# Shaping a nanobody against YfcL

## The starting interface

The starting design is a 125-residue nanobody directed at the YfcL protein of Paraglaciecola, whose sequence here may cover just one domain. All structures and binding effects described come from computer prediction, not from work at the bench.

Target: MTITTIVEHAETYFSDVVDKGSDQQLFIAGYLHGHFSLVLATVAQQNMQSVEQFKAVLLASLENAFAKQELELQDQIETKTLVDQLFSLESVLA

Starting nanobody: QVQLVESGGGSVQAGGSLRLSCVASGDTSSIKQMGWFRQAPGKEREGVAALYRGIGLTYYADSVKGRFTVSLDNAKNTVYLQMNSLKPEDTALYYCAAGRRYGSPSRFWSAMDYWGQGTQVTVSA

This is the structural model for those sequences.
Amino acid sequence: MTITTIVEHAETYFSDVVDKGSDQQLFIAGYLHGHFSLVLATVAQQNMQSVEQFKAVLLASLENAFAKQELELQDQIETKTLVDQLFSLESVLA
Amino acid sequence: QVQLVESGGGSVQAGGSLRLSCVASGDTSSIKQMGWFRQAPGKEREGVAALYRGIGLTYYADSVKGRFTVSLDNAKNTVYLQMNSLKPEDTALYYCAAGRRYGSPSRFWSAMDYWGQGTQVTVSA
């Protein structure tokens, strides 16, 4: 499983949420998408190849924002749940 | 500290339009979201629209979707609510609010730290 595959999977999900998602799903996906895009710039700059490293950098970006109380607690939980879903082998291979 | 001052309220006939303004002053760089709430006599205060800075998203209550538009002028620290196709049921006291953190639509109310005094909108049949 490659970073390219994860990115394609995630972008498909973001597009689907814009088209058919609830207001709550759109917010959580939009919030995550912002962090996802920032981390992708870092991935490209550092020529990163590891999916595990990519996920770790994304989670670190989110945890840094959570530590500054940027987002309500339950919204933090929903955001991290979405990260796990997007990186799950079942989700990518489905 | 952030202060919010609303303006632009008034009386209009059904089908008309109004534009509300909310000027923010003080530590405005700390604001993550701004939005509009309303409260009609005898009813609970409800969220109308929100703008999430940095995320590039807006949220609207179902009752106003397609009729109201929220926007932000960063240079003037001013958030606007353009209200079109107004109905008598839109009659309410409208409050500007701002928060230092994001609240999703499910938690929109609880994430607001600063409130204006309100501006009255009255829509006659």

Residues are numbered sequentially along each chain, without an antibody numbering scheme. The nanobody sits mainly on two of its binding loops. From CDR2, Tyr52, Ile55 and Leu57 gather around the target's helical Phe27. From CDR3, Tyr102 and Pro105 touch the same ring, Ser104 and Ser106 hydrogen-bond to target Gln24, and Arg101 and Arg107 face an acidic patch running from Glu70 to Glu78. Each step alters the parent, meaning the best design so far, and is judged against it.

## Phe27 and the acidic patch

Q: What happens when binder tyrosine 59 goes to isoleucine in CDR2, and glycine 103 to proline in CDR3?

A: The pair is predicted to be tolerated, with no clear gain, so the parent stays. Ile59 gives up the tyrosine's packing on target Asp23, while Pro103, like the glycine, only grazes the target. Binder Lys65 loses its salt bridge to Asp23 and Ser104 a hydrogen bond to Gln24. However, binder Asp62 no longer sits near the like-charged Asp23, and Arg107 gains a salt bridge to Glu72. These changes may cancel.

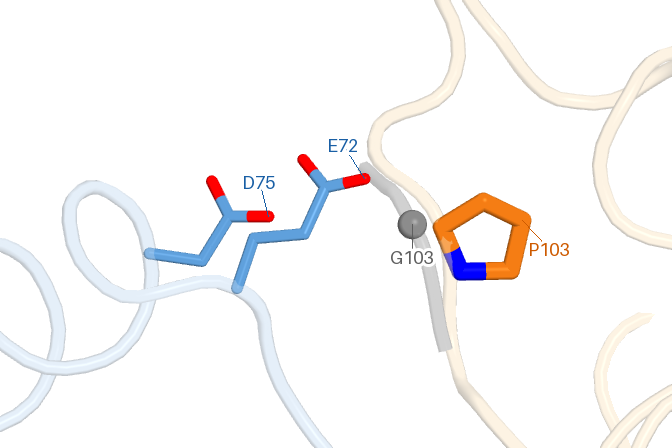
Glycine 103 to proline near Glu72 and Asp75, with the old side chain gray, the new one orange and target residues blue. Only one of the repeated predictions is pictured each time, with dashes for its possible hydrogen bonds; the text goes by what most predictions agree on, which may be fewer bonds.

Q: How does the nanobody respond to changing arginine 107 to tyrosine in CDR3?

A: This is predicted to be severely damaging, and it is dropped. The arginine lies against target Glu72, Gln74 and Asp75 and forms salt bridges with Asp75 and Glu78. With tyrosine, no reliable binding arrangement emerges. A neutral ring presumably cannot replace a positive charge among these carboxylates.

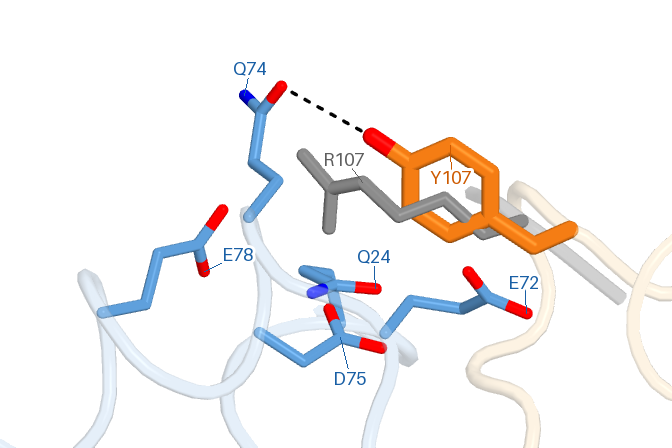
Arginine 107 to tyrosine, with target Glu72, Gln74, Asp75 and Glu78.

Q: What about isoleucine 55 to leucine in CDR2, together with tyrosine 102 to leucine in CDR3?

A: The combination is predicted to improve binding and becomes the parent. Leu55 keeps contact with target Phe27 and Tyr31 but leaves Gly30. Leu102 also holds both rings, and its backbone now hydrogen-bonds to that of Glu72 as well as Glu70, although both it and binder Arg101 stop packing on Glu70. The smaller side chain may let CDR3 settle against the target's loop, but neither substitution can be credited alone.

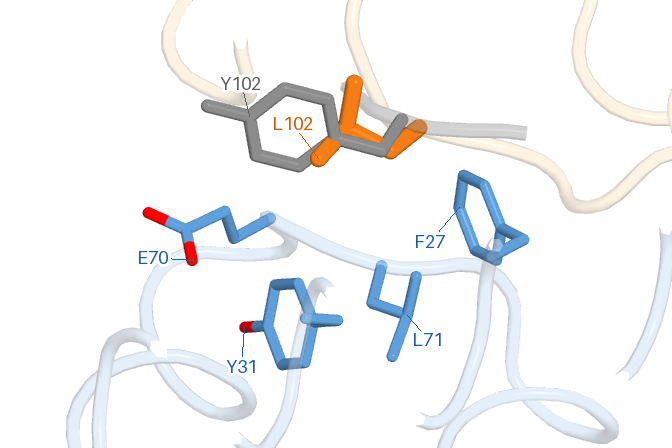
Tyrosine 102 to leucine, with target Phe27, Tyr31, Glu70 and Leu71.

Q: What follows from changing binder tyrosine 52 to lysine in CDR2?

A: The predicted effect is strongly negative, so Tyr52 remains. Its ring rests on target Phe27, whereas the lysine variant cannot be placed on the target with confidence. A flexible, charged chain is probably a poor substitute for a flat surface in this hydrophobic cluster.

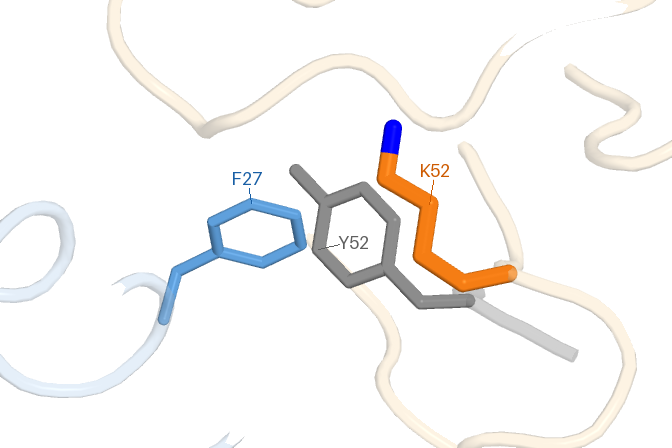
Tyrosine 52 to lysine beside target Phe27.

## Along CDR3

Q: Suppose binder arginine 101 goes to tyrosine. What is the result?

A: Binding is predicted to be greatly impaired, and the parent is kept. Arg101 packs on target Gln69 in the parent, and the tyrosine variant has no dependable pose. That modest contact hardly explains so large a loss. The positive charge may matter because Glu70 and Glu72 lie nearby.

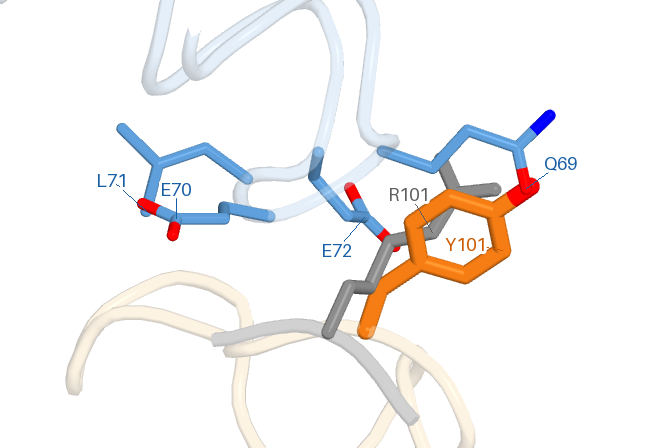
Arginine 101 to tyrosine beside the target loop from Gln69 to Glu72.

Q: How does binder arginine 107 to serine fare?

A: It is predicted to be very damaging and is set aside. Serine touches target Glu72 and hydrogen-bonds to Asp75, but the salt bridges to Asp75 and Glu78 vanish, along with the packing on Gln74. Taken with the tyrosine result, this suggests that a hydroxyl cannot stand in for arginine's charge.

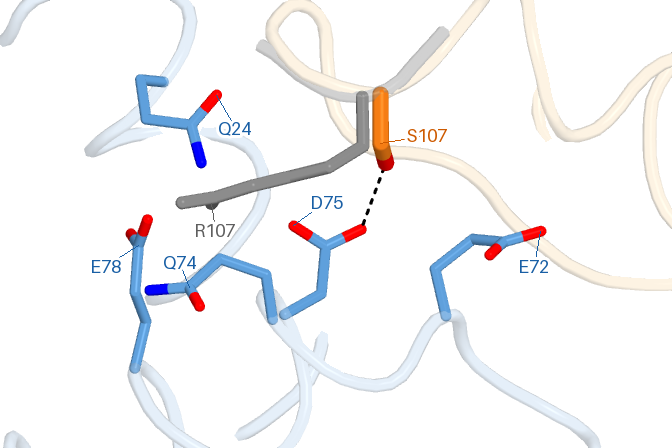
Arginine 107 to serine, with target Glu72, Gln74, Asp75 and Glu78.

Q: And binder serine 106 to lysine?

A: This substitution is predicted to be advantageous, and it joins the two leucines in the parent. The backbone hydrogen bond to target Gln24 survives, while the serine's side-chain hydrogen bond gives way to packing against that glutamine. Lysine's long chain offers more surface, and its charge may suit an acidic target, although no new salt bridge appears.

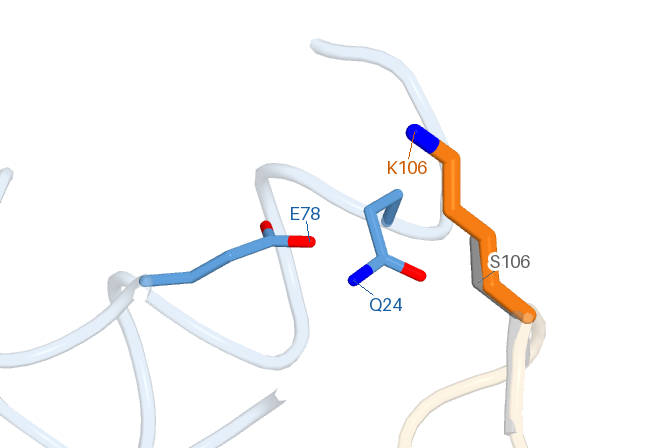
Serine 106 to lysine, with target Gln24 and Glu78.

Q: What does changing binder proline 105 to serine do?

A: It is predicted to impair binding sharply, so the proline stays. Pro105 nestles against target Asp23, Gln24 and Phe27, while serine merely brushes the first two. Neighboring Lys106 also loses its backbone hydrogen bond to Gln24. Proline probably both fills space and holds the loop in shape.

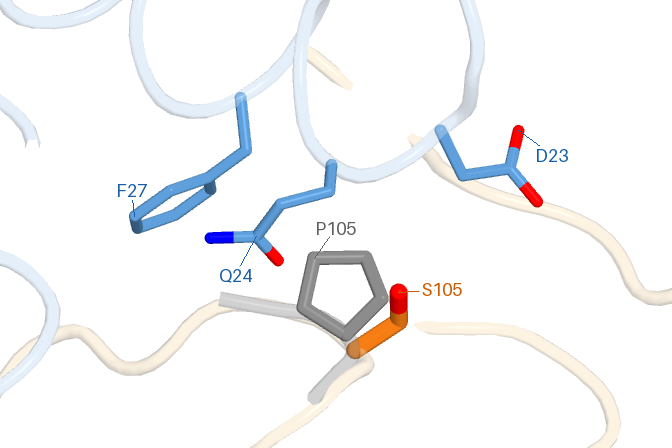
Proline 105 to serine, with target Asp23, Gln24 and Phe27.

Q: What comes of changing binder leucine 102 to valine?

A: A large negative effect is predicted, and Leu102 is retained. Valine keeps target Phe27 and both backbone hydrogen bonds, but trades Tyr31 for Leu71, while binder Arg101 picks up Glu72. Shorter and branched close to the backbone, valine may fit poorly between the rings and the loop.

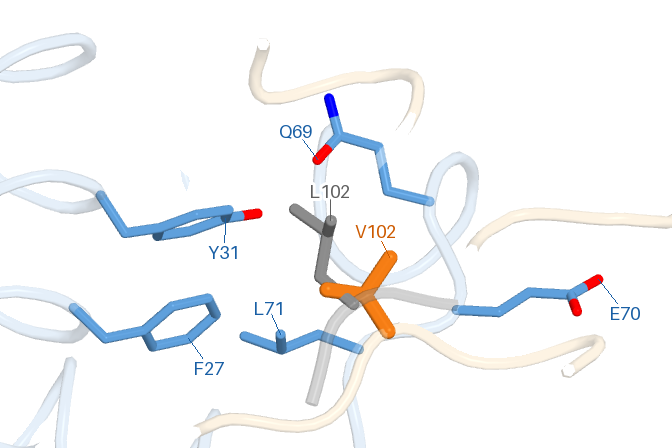
Leucine 102 to valine, with target Phe27, Tyr31 and Leu71.

## Where CDR2 and CDR3 meet the target's helices

Q: How does the binder take leucine 57 to isoleucine in CDR2, combined with glycine 103 to glutamine in CDR3?

A: Together they are predicted to be highly damaging, and neither is kept. Ile57 loses the leucine's hold on target Leu26, while Gln103 packs on Glu72, which glycine only skimmed. Binder Leu55 slips off Tyr31, and Arg107 exchanges packing on Glu72 for a salt bridge. New contacts from Tyr59 to target Phe27 and from Leu102 to Glu70 do not compensate. Looser CDR2 packing is a plausible cause, but the two substitutions cannot be separated.

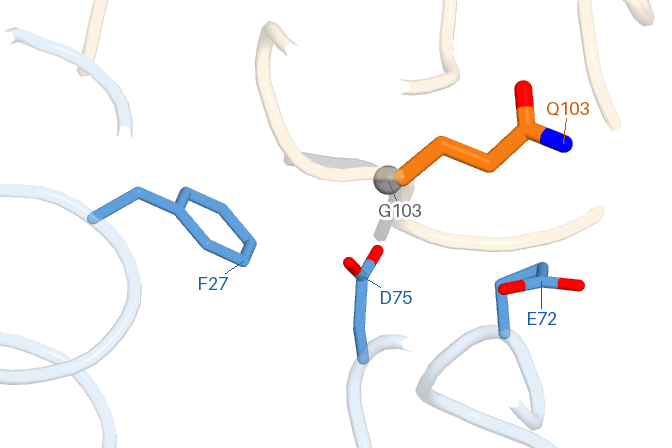
Glycine 103 to glutamine, with target Phe27, Glu72 and Asp75.

Q: What if binder arginine 107 goes to aspartate?

A: The predicted effect is heavily negative, leaving the parent unchanged. Where arginine pairs with target Asp75 and Glu78, aspartate would bring a repelling charge, and no trustworthy complex is obtained. Aromatic, small polar and acidic replacements all point to a need for positive charge here.

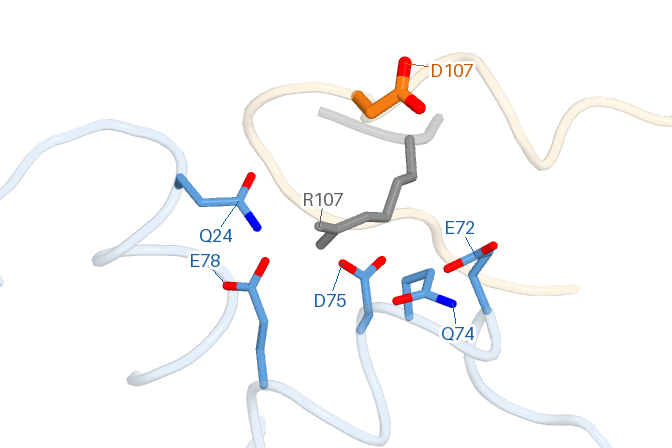
Arginine 107 to aspartate, overlaid on the parent's pose, with target Glu72, Asp75 and Glu78.

Q: What is the effect of binder leucine 55 to alanine?

A: Predicted binding is badly impaired, so Leu55 stays. Leucine covers target Phe27 and Tyr31, but alanine makes no lasting contact. Binder Leu102 also loses Tyr31 and Tyr59 loses Asp23, though Arg107 adds packing on Asp75. A methyl group seems too small to support the cluster that isoleucine or leucine helps form.

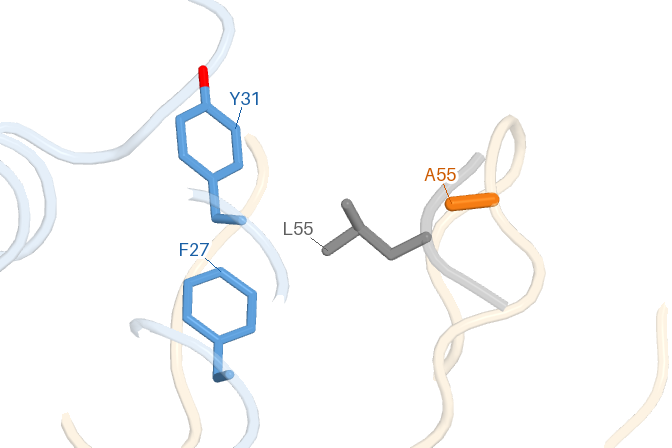
Leucine 55 to alanine, with target Phe27 and Tyr31.

Q: Where does binder leucine 102 to asparagine lead?

A: It is predicted to be damaging and is not adopted. The polar amide packs on neither Phe27 nor Tyr31 of the target, and only the backbone bond to Glu72 remains. This suggests that the site prefers a hydrophobic side chain of suitable shape. The contacts do not explain why asparagine costs less than valine.

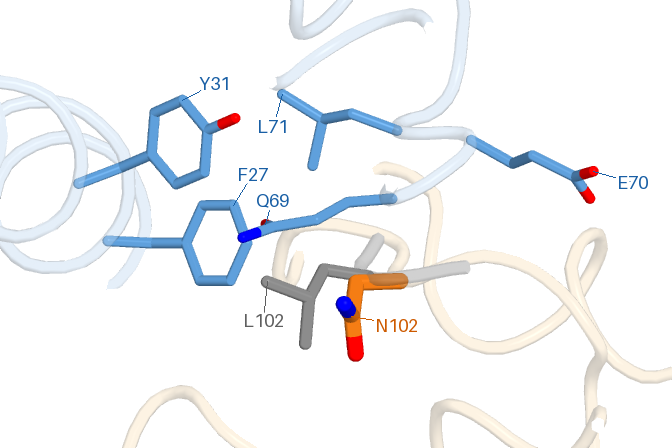
Leucine 102 to asparagine, with target Phe27, Tyr31 and Glu70.

## The rim of the interface and CDR2

Q: What happens with binder tryptophan 109 to glutamate in CDR3?

A: The predicted effect is positive, and this variant becomes the parent. Neither residue makes sustained contact with the target, and the only shift is that binder Arg101 moves from Gln69 to Glu72. An indirect influence on the loop's shape is possible, but the contacts leave the gain unexplained.

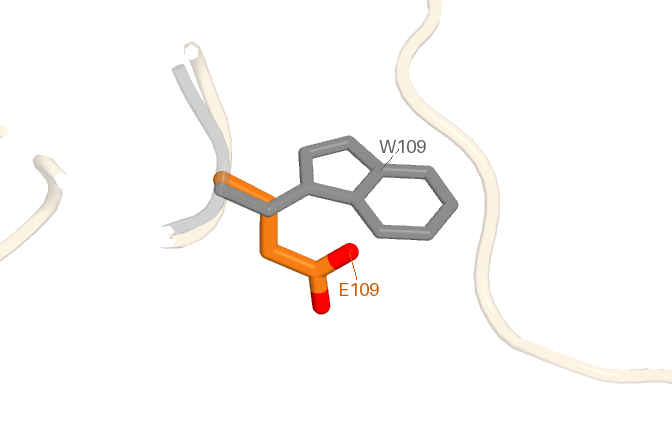
Tryptophan 109 to glutamate, with no target residue near enough to be drawn.

Q: How about binder tyrosine 52 to tryptophan, along with tyrosine 59 to glutamine?

A: These CDR2 substitutions are predicted to be tolerated, leaving binding about level and the parent in place. Trp52 still rests on target Phe27, and Gln59 keeps the packing on Asp23 while adding a hydrogen bond to its backbone. Binder Leu57 gains contact with Phe27 as Leu102 loses it. Both the attraction of binder Lys65 to Asp23 and the repulsion from Asp62 disappear, so gains and losses may balance.

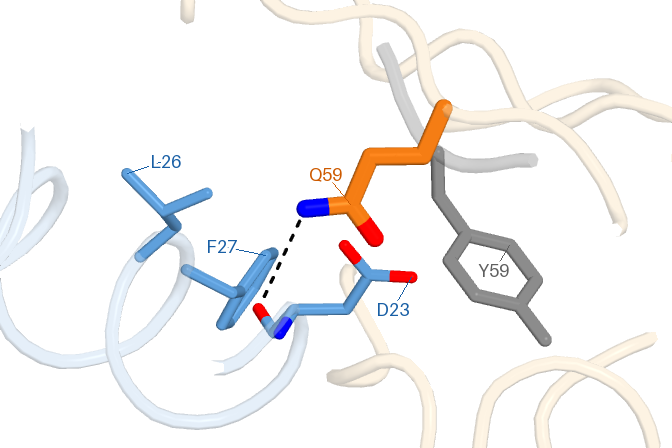
Tyrosine 59 to glutamine, with target Asp23, Leu26 and Phe27.

Q: What does binder tyrosine 52 to phenylalanine bring?

A: The predicted effect is essentially neutral, and the parent stands. Phenylalanine meets target Phe27 as tyrosine does. Set beside the lysine and tryptophan variants, this suggests that the aromatic ring matters and the hydroxyl is dispensable.

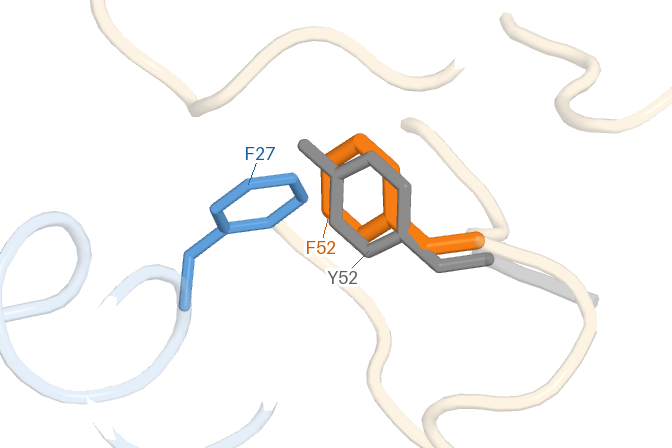
Tyrosine 52 to phenylalanine beside target Phe27.

## What YfcL wants from a binder

The best design carries isoleucine 55 to leucine, tyrosine 102 to leucine, serine 106 to lysine and tryptophan 109 to glutamate. It is predicted to bind far better than the start, through a confidently modelled interface.

Final nanobody: QVQLVESGGGSVQAGGSLRLSCVASGDTSSIKQMGWFRQAPGKEREGVAALYRGLGLTYYADSVKGRFTVSLDNAKNTVYLQMNSLKPEDTALYYCAAGRRLGSPKRFESAMDYWGQGTQVTVSA

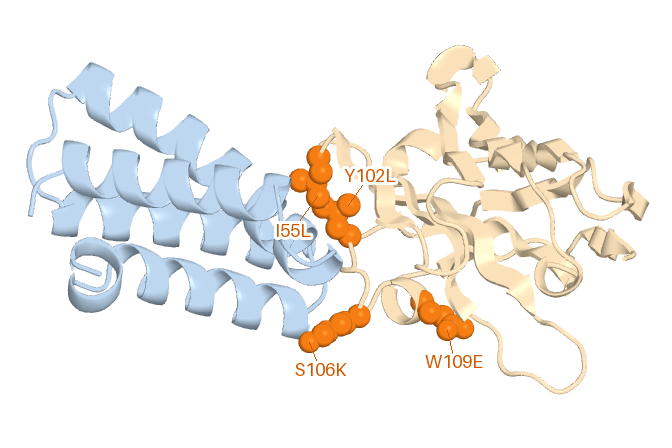
The whole final complex, with the target pale blue, the binder pale orange and side chains that differ from the start as orange spheres.

The predictions favor a hydrophobic cover over target Phe27 and Tyr31, built from an aromatic ring at binder position 52, leucines at 55 and 102, and proline at 105. Leu57 extends it to target Leu26, though its contribution is not isolated. Beside this cover, the backbone at binder position 102 pairs with target Glu70 and Glu72.

Toward the acidic patch, the predictions favor binder Arg107 reaching Asp75 and Glu78, with Arg101 beside Glu72. They also prefer lysine to serine at 106, against target Gln24, and glutamate to tryptophan at 109, away from direct contact. Position 59 appears more forgiving, although it is changed only in pairs.

On these predictions, a designer should avoid removing either arginine's charge, placing lysine at 52, shrinking 55 to alanine, putting valine or asparagine at 102, or giving up the proline at 105.